# Side-chain recognition in a minibinder for TIP41-like protein

The target is TIP41-like protein from Kickxellomycotina.

Target sequence: MNIKHETFENDGLKGIKINDWEIHSSHKPILQNKGIEEYCQCLGFNVPEMLFGDNYLAVKHIPSGFSINLNALDALKLVEKGDKTSGMLKVKIAENWTKKSIEKNSSITKIVNPFDWTFSTKYNGTLLNEKQVKESEIGIDYEKLKIPEPLLFFDQNVLFEDDLGDNGVSSLSYKVRVMQSGFFILMRFFLRVDGVSVRIWDTRIYCSFENNLLIREITRKQSTFSDIANRIVRLDKDDEDLSMLNNSDFVNTLMNSPEFGSNEQILY

Starting minibinder sequence: DEELYEEFLELLEELDIDPDDYDDDFIEQLWNYFELIVDSYDPDEIAERFSKFFERVAGRRYERELNERNYNGNSEYRERFIR

This is the structural model for those sequences.
């Protein structure tokens, strides 16, 4: 079988061209004051403390112009916000951060609308030039993905993270692998609010080059923190094992079936 | 600027982080985070937050390299990737 691909790497950007697809991933430094200010102006709320706004995954089918982009800005645009009639608390947030971004004095403290402080987002990727997205009876063939196949391109990256005032973690990240047969992407939103709840909201995207099949699977899991902690105790683990609550792969094994799931076929 | 960069270097030394052990991009990442937090928190909290950030960024780099290196030789790494 002919294996034709071209990899590239330049200035924090690395990727692969294979079977009329281009896939690349950007690794850039965390955003600073000016970039943070632009995000806050666009979103209307304070951003996560660790905002990797210049990190992204881009997937493009060159002949059709279809693309998928995974990025922090589009994800954060879907964070729930309060409205004017909701009894919102007007708070002074990130004042020192704002002062770094604005040289001129201001007598007016910036008013920040209420928002989902967990940064929970139902973001499933940014599509452009798709012909149709429809419900699929066919799911991702996970048994095929378990079969050994040479890894032609691989990356893991983070889009944003916040420690919830030292009371947990909220993060959005992705993994991508490219093989001769296709590519697979996992984008995961992971939330742990200590003593309260745990969420794992996943978007999986699989492309089979042979079939021109592109599937997006969306799953959303949630549990109380105590349910997860109780399952760890039943595994006869000590307090040291609670550090595994930072590992979303492990936490996922402790969670029940998703409260939401869908399979979609993307036609490009 | 120069005074702030020296504070950054002093923090690295306090945390036993040798900047010569890392490439310029990694040090730039640490510097960008230091600049974000230096005026927002008291000194003890700055050190704690910076240490956590360093461990997360360094840990992500290590995990990425480990997963890529072991993917083909270990089915657990392939299955972990899809979970």
């Amino acid at each position: 079988m002919n294996i034709k691909h071209e990899t590239f790497e330049n200035d924090g950007l690395k990727g692969i061209k294979i079977n009329d697809w281009e896939i690349h991933s950007s690794h850039k430094p965390i955003l600073q004051n000016k970039g943070i200010e632009e995000y806050c102006q666009c979103l209307g709320f304070n951003v996560p403390e660790m905002l990797f706004g210049d990190n992204y995954l881009a997937v493009k089918h060159i002949p059709s112009g279809f693309s998928i982009n995974l990025n922090a800005l589009d994800a954060l645009k879907l964070v729930e916000k309060g409205d004017k009639t909701s009894g919102m608390l007007k708070v002074k947030i990130a004042e020192n951060w704002t002062k770094k971004s604005i040289e001129k004095n201001s007598s007016i403290t910036k008013i920040v609308n209420p928002f989902d402080w967990t940064f929970s987002t139902k973001y499933n990727g940014t599509l452009l030039n798709e012909k149709q997205v429809k419900e699929s009876e066919i799911g991702i063939d996970y048994e095929k993905l378990k079969i050994p196949e040479p890894l032609l391109f691989f990356d893991q990256n983070v889009l944003f993270e916040d420690d919830l005032g030292d009371n947990g973690v909220s993060s959005l990240s992705y993994k991508v692998r490219v093989m001769q047969s296709g590519f697979f992407i996992l984008m995961r939103f992971f939330l742990r609010v200590d003593g309260v709840s745990v969420r794992i909201w996943d978007t999986r995207i699989y492309c089979s080059f042979e079939n021109n099949l592109l599937i997006r699977e969306i799953t959303r899991k949630q549990s109380t923190f105590s349910d997860i902690a109780n399952r760890i105790v039943r595994l006869d683990k000590d307090d040291e094992d609670l550090s595994m609550l930072n590992n979303s792969d492990f936490v996922n094994t402790l969670m029940n079936s998703p409260e939401f799931g869908s399979n979609e076929q993307i036609l490009y | 600027d120069e005074e702030l960069y020296e504070e950054f270097l002093e923090l690295l030394e306090e945390l036993d982080i040798d900047p010569d052990d890392y490439d310029d991009d990694f040090i730039e990442q640490l510097w960008n985070y230091f600049e974000l937090i230096v005026d927002s928190y008291d000194p003890d909290e700055i050190a704690e937050r910076f240490s956590k950030f360093f461990e997360r960024v360094a840990g992500r780099r290590y995990e990425r390299e480990l997963n890529e290196r072991n993917y083909n030789g270990n089915s657990e790494y392939r299955e972990r990737f899809i979970r």

All structures and outcomes described here are computed, and none has been measured experimentally.

## Step 1: E28D and V38R

Put simply, E28D with V38R leaves the binder predicted to stick about as tightly as before. Binder Glu28, in helix 2, rests against target Pro29, which the shorter aspartate only grazes. Binder Val38 hardly reaches target Lys100, and arginine finds no lasting partner. Both positions appear peripheral, and the starting design remains the parent sequence.

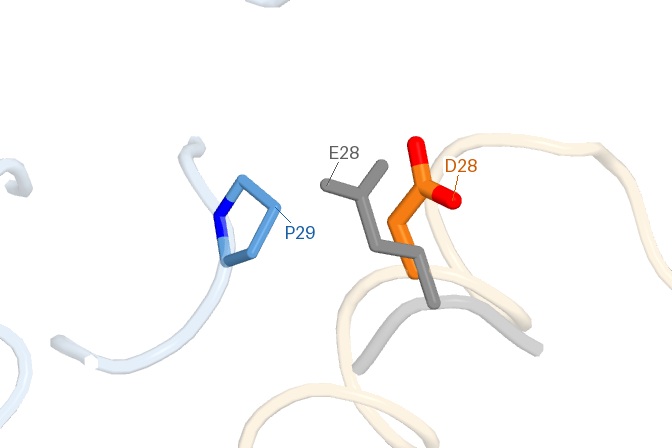
E28D beside target Pro29, with the old side chain in gray, the new one in orange and target residues in blue. Each close-up shows one of several predicted models, with close polar atoms joined by dashes; the text counts only contacts that most of the models share.

## Step 2: Q29V and I82Y

The Q29V/I82Y variant is predicted to bind worse. Binder Gln29, in helix 2, lies against target Pro29 and Ile30 and hydrogen-bonds to the Ile30 backbone. Valine cannot make that bond and nearly loses touch.

In helix 4, binder Ile82 contacts target Tyr142, Leu145, Lys146 and Phe184. Tyrosine gives up Lys146 but adds hydrogen bonds to target Arg177 and the Leu145 backbone. The loss at position 29 may outweigh these additions, although the two effects cannot be separated. Neither change is kept.

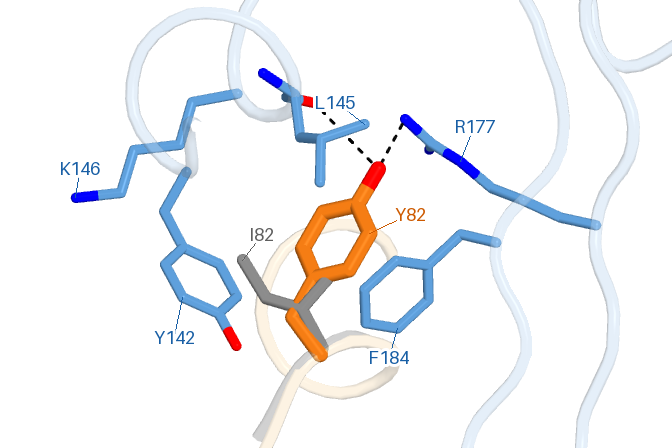
I82Y among target Tyr142, Leu145, Lys146, Arg177 and Phe184.

## Step 3: E28A and R83K

For E28A with R83K, predicted affinity is essentially flat. Alanine at binder position 28, like aspartate, only brushes target Pro29. At the binder's C-terminus, Lys83 preserves the hydrogen bond that Arg83 makes to target Arg188. That bond uses the binder's main chain, which plausibly explains why the side chain can vary. The parent sequence stays.

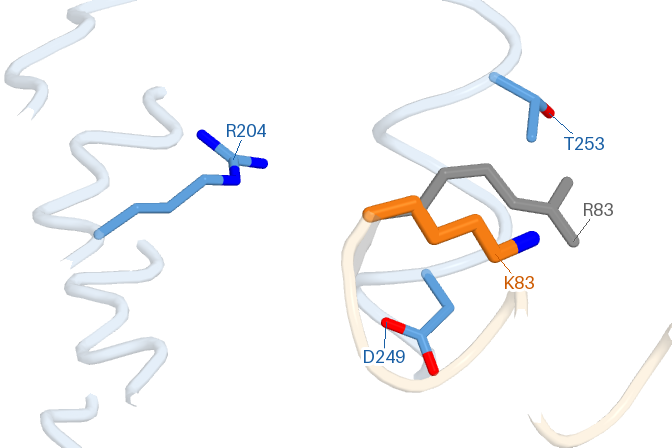
R83K near target Arg204, Asp249 and Thr253.

## Step 4: D39E and F53Y

Together, D39E and F53Y lower predicted affinity. Binder Asp39 scarcely contacts the target, while the longer glutamate hydrogen-bonds to target Asn33. Binder Phe53, in helix 3, sits against target Ile30 and Met50, but tyrosine retains only Met50. Binder Gln29 and Asn32 also lose their bonds to the target Ile30 backbone. A hydroxyl may fit poorly in this nonpolar patch and disturb its neighbors. The pair is discarded.

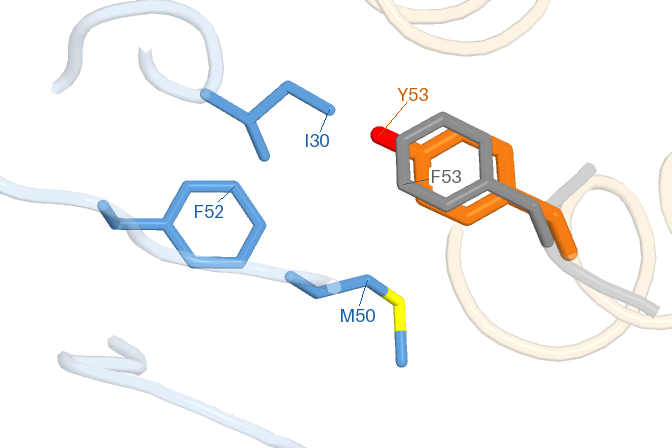
F53Y with target Ile30, Met50 and Phe52.

## Step 5: E68R and I82V

With E68R and I82V, the binder is expected to hold the target much as before. Arginine at binder position 68 leans on target Phe154 just as glutamate does, suggesting that the side chain's methylene groups matter more than its charge. Binder Val82 loses target Lys146 but retains Tyr142, Leu145, Phe184 and a main-chain bond to Arg204. The parent sequence is unchanged.

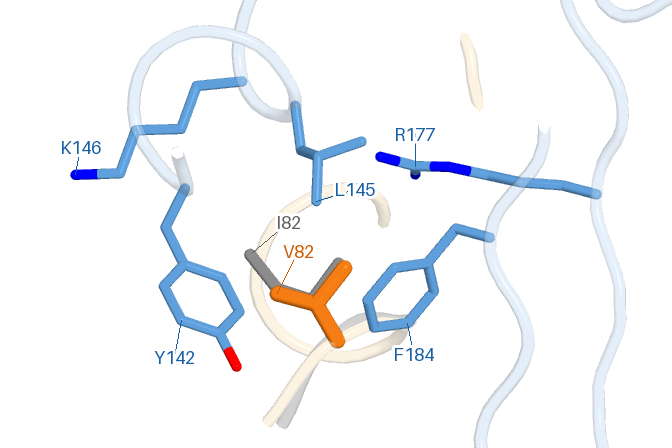
I82V among target Tyr142, Leu145, Lys146, Arg177 and Phe184.

## Step 6: Y71R and R80I

The Y71R/R80I variant binds far worse, according to the prediction. Binder Tyr71, in helix 3, packs against target Leu151 and Arg177 and hydrogen-bonds to the latter. Arginine keeps only Leu151, and may be repelled by the like charge of Arg177.

Replacing binder Arg80 with isoleucine largely removes its contact with acidic target Asp249. Nearby, binder Phe81 loses target Val176 and Phe184, and binder Arg78 loses its bond to the target Lys146 backbone. Either change could loosen helix 4, and neither is retained.

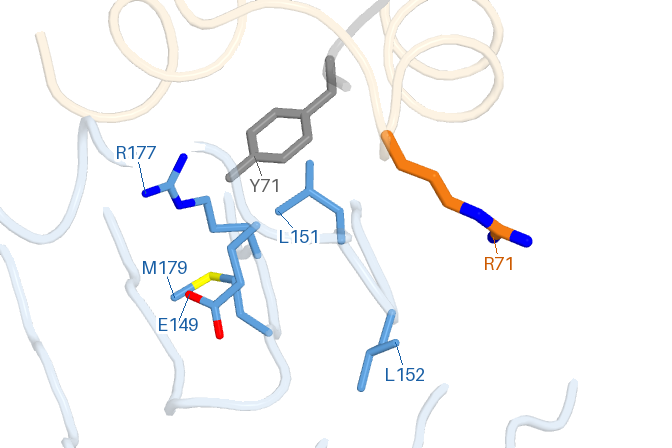
Y71R with target Glu149, Leu151, Leu152, Arg177 and Met179.

## Step 7: R60Y and Y71F

For R60Y with Y71F, predicted affinity goes up. Binder Arg60, in helix 3, contacts target Val158 and forms a salt bridge with Glu161. Tyrosine keeps Val158, hydrogen-bonds to Glu161 and also reaches Met50. A ring tipped with a hydroxyl seems well matched to this partly nonpolar, partly acidic surface.

Binder Phe71 still packs against target Leu151 and Arg177 without the former hydrogen bond, so the ring is probably the useful feature there. Both changes enter the parent sequence, their separate contributions unknown.

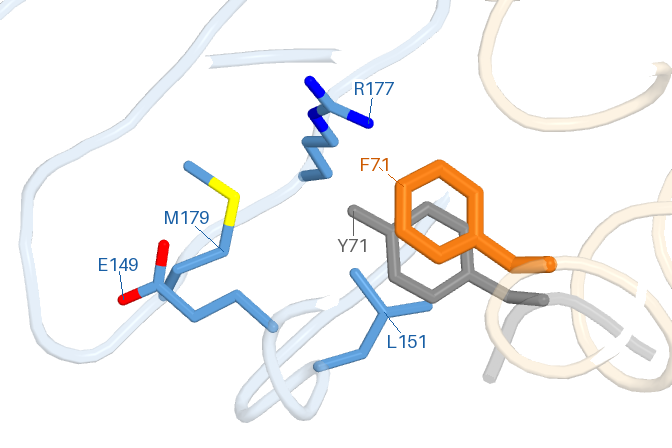
Y71F with target Glu149, Leu151, Arg177 and Met179.

## Step 8: L36F and E45G

Here is what L36F and E45G do in the model: they lower affinity. Binder Leu36, in helix 2, rests on target Gln32 and Asn33, whereas phenylalanine lies against target Ile36 and Glu49. Binder Gln29 loses its hold on target Ile30, and binder Glu35 its bond to target Gln32, suggesting that the bulkier ring displaces the helix.

Binder position 45 has no stable target contact with either residue, but glycine could destabilize helix 3. Both changes are dropped.

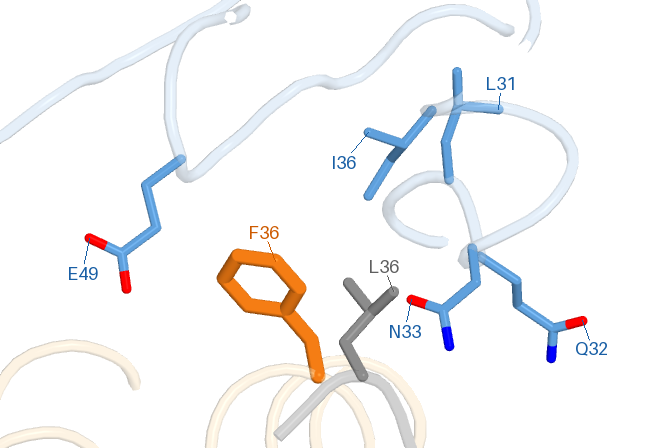
L36F with target Leu31, Gln32, Asn33, Ile36 and Glu49.

## Step 9: F81H and I82W

In short, F81H with I82W is predicted to make the binder stick more tightly. The two helix 4 residues exchange roles. In the parent sequence, binder Phe81 occupies a site formed by target Phe154, Lys175, Val176, Arg177 and Phe184. Binder Trp82 takes over that whole site and extends to target Ile185 and Leu186, leaving the Tyr142 and Leu145 patch that isoleucine covered.

Binder His81 instead contacts target Asp249 and makes a main-chain hydrogen bond to Lys175. The larger indole probably fills the site more completely, while histidine suits its polar edge. The pair is carried forward.

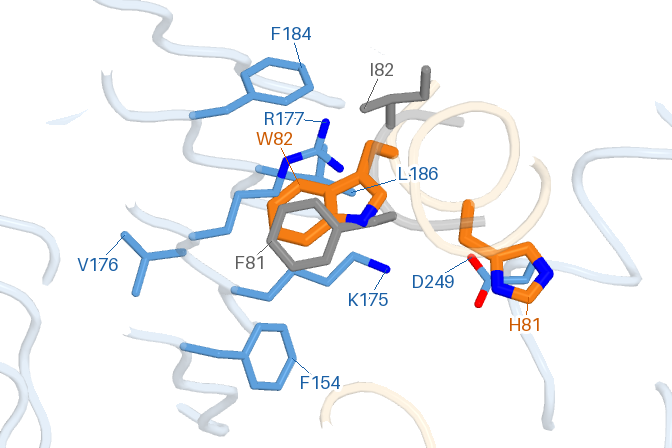
I82W and F81H with target Phe154, Lys175, Val176, Arg177, Phe184, Leu186 and Asp249.

## Step 10: R64Q and N67M

The R64Q/N67M variant is expected to bind much more weakly. Binder Arg64, in helix 3, forms a salt bridge with target Asp155, hydrogen-bonds to His27 and packs against Gln156, despite the nearby positive charge of target Lys14. Glutamine exchanges all this for contact with target Phe154.

Binder Met67 keeps the Phe154 contact of Asn67 but loses its hydrogen bond to target Gln156. Nonpolar contact apparently cannot replace these polar links. The parent sequence stands.

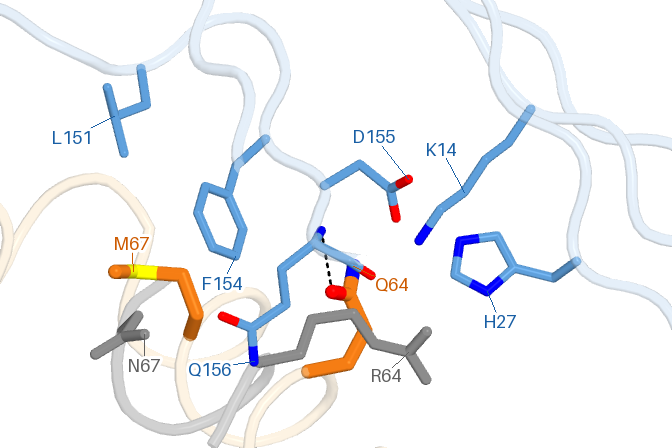
R64Q and N67M with target Lys14, His27, Leu151, Phe154, Asp155 and Gln156.

## Step 11: R64Q and H81F

With R64Q and H81F, predicted affinity falls sharply. Binder Gln64 now hydrogen-bonds to target Asp155, but cannot supply a salt bridge. Phenylalanine at binder position 81 gives up the histidine's Asp249 contact and Lys175 hydrogen bond. It packs against target Phe154, Lys175 and Arg177, where it may compete with binder Trp82.

Two large losses share R64Q, which points to the arginine's importance, though each includes a second change. This pair is also set aside.

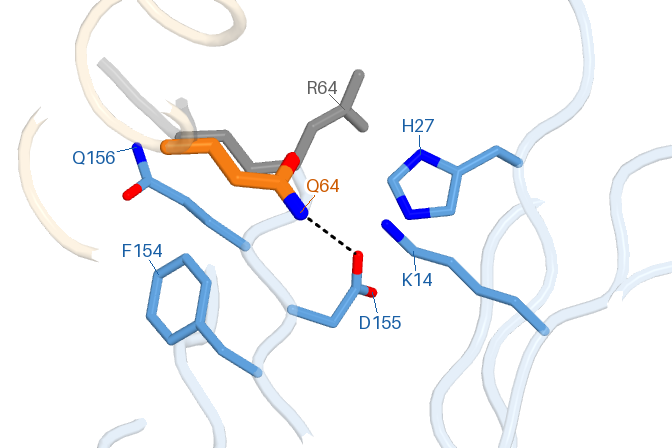
R64Q with target Lys14, His27, Phe154, Asp155 and Gln156.

## Step 12: F53L and E68D

The effect of F53L and E68D is a large drop in predicted affinity. The model cannot place this variant on the target with confidence, so there are no new contacts to explain the result. In the parent sequence, binder Phe53 covers target Ile30 and Met50, and binder Glu68 reaches target Phe154. Both replacements are smaller and might fall short of those surfaces. Neither is kept.

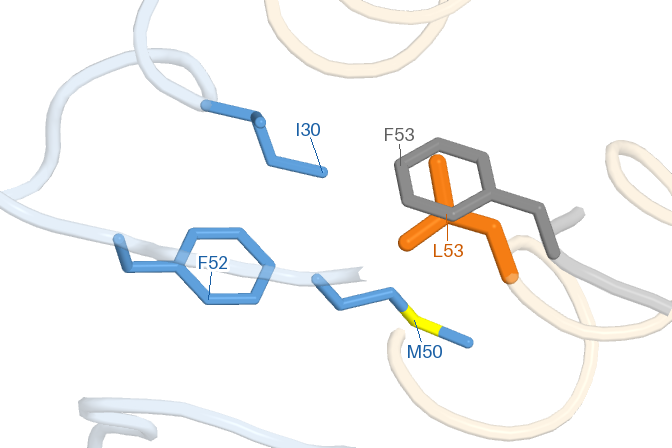
F53L with target Ile30, Met50 and Phe52.

## Step 13: N32D and R78E

Put plainly, N32D with R78E leaves the binder predicted to stick far less tightly. Binder Asn32, in helix 2, packs against target Pro29 and Gln32 and hydrogen-bonds to the Ile30 backbone. Aspartate keeps only a main-chain bond to target Gln32, and binder Gln29 loses its own bond to Ile30.

Binder Arg78, in helix 4, lies along target Lys146, Ile147 and Pro148, bonding to the Lys146 backbone. Glutamate gains a salt bridge with target Arg177 and touches Leu145 and Lys146, but loses that backbone bond, Ile147 and Pro148. The new ion pair seems a poor exchange for the losses at both sites, and the parent sequence remains.

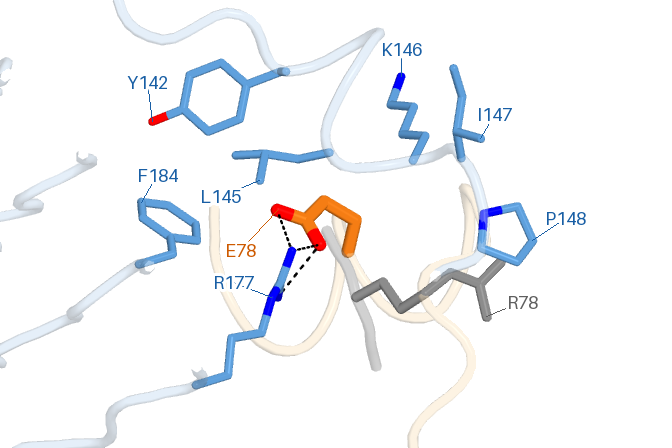
R78E with target Tyr142, Leu145, Lys146, Ile147, Pro148, Arg177 and Phe184.

## Step 14: D25V and N32T

The D25V/N32T variant is predicted to bind about equally well. Binder position 25 has no lasting target contact as either aspartate or valine. Binder Thr32 packs against target Pro29, Ile30 and Gln32 without the asparagine's hydrogen bond to the Ile30 backbone, so that bond appears dispensable. The changes are not adopted.

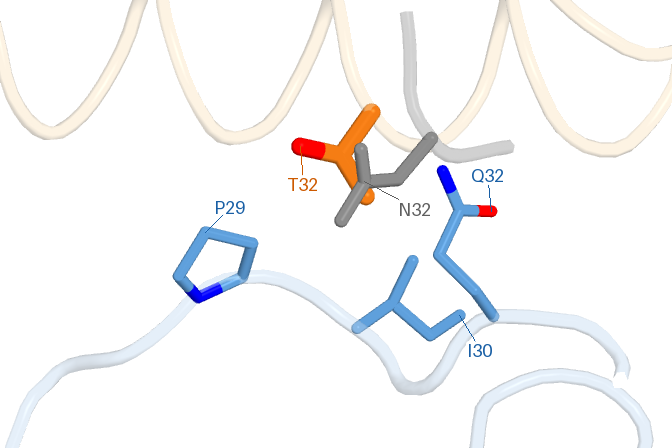
N32T with target Pro29, Ile30 and Gln32.

## Step 15: N32A and E35R

For N32A with E35R, predicted affinity rises. Binder Ala32 trades the asparagine's contacts for a main-chain hydrogen bond to target Gln32. Binder Glu35 hydrogen-bonds to that same glutamine, which Arg35 only skims. The contacts do not explain the gain. Alanine's strong helix preference may help, but the two changes are not separated. Both join the parent sequence.

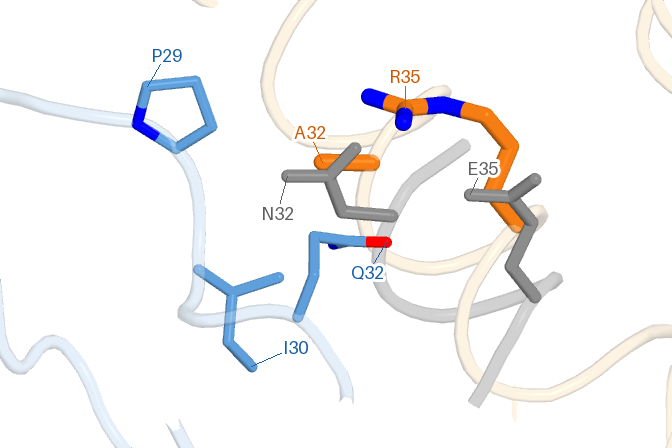
N32A and E35R with target Pro29, Ile30 and Gln32.

## The resulting design

The best design overall carries N32A, E35R, R60Y, Y71F, F81H and I82W. It is predicted to bind far better than the starting sequence, and its interface is modelled with confidence.

Final sequence: DEELYEEFLELLEELDIDPDDYDDDFIEQLWAYFRLIVDSYDPDEIAERFSKFFERVAGYRYERELNERNFNGNSEYRERHWR

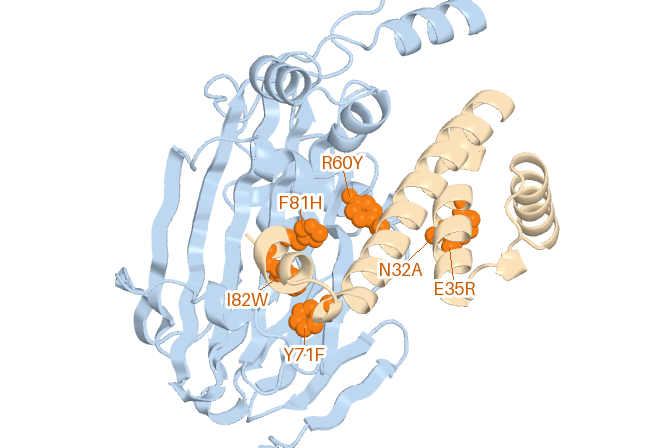
The whole final complex, with the target in pale blue, the binder in pale orange and side chains that differ from the start as orange spheres.

## What this target asks of a binder

Because every step pairs two changes, preferences at single positions are inferences. The predictions favor aromatic side chains at four binder positions: Phe53 against target Ile30, Met50 and Phe52; Tyr60 between target Val158 and Glu161; Phe71 against target Leu151 and Arg177; and Trp82 in the site lined by target Phe154, Phe184 and Leu186, with polar His81 beside it.

They also favor keeping specific polar links. Binder Arg64 pairs with target Asp155, Asn67 bonds to target Gln156, and Arg78 follows the target loop from Lys146 to Pro148. Binder Gln29 bonds to the target Ile30 backbone, and every variant seen to lose that bond is predicted to bind worse. Throughout the retained designs, binder Arg49, Lys52 and Arg56 are left in place, ending in salt bridges with target Glu49, Asp166, Glu161 and Asp163.

Alanine with Arg35 is favored at binder position 32, while positions 25, 28, 38 and 83 tolerate the substitutions tried. The predictions argue against replacing Phe53 or Arg64, placing a positive charge at position 71 beside target Arg177, making positions 32 and 78 both acidic, or combining a bulky ring at position 36 with glycine in helix 3.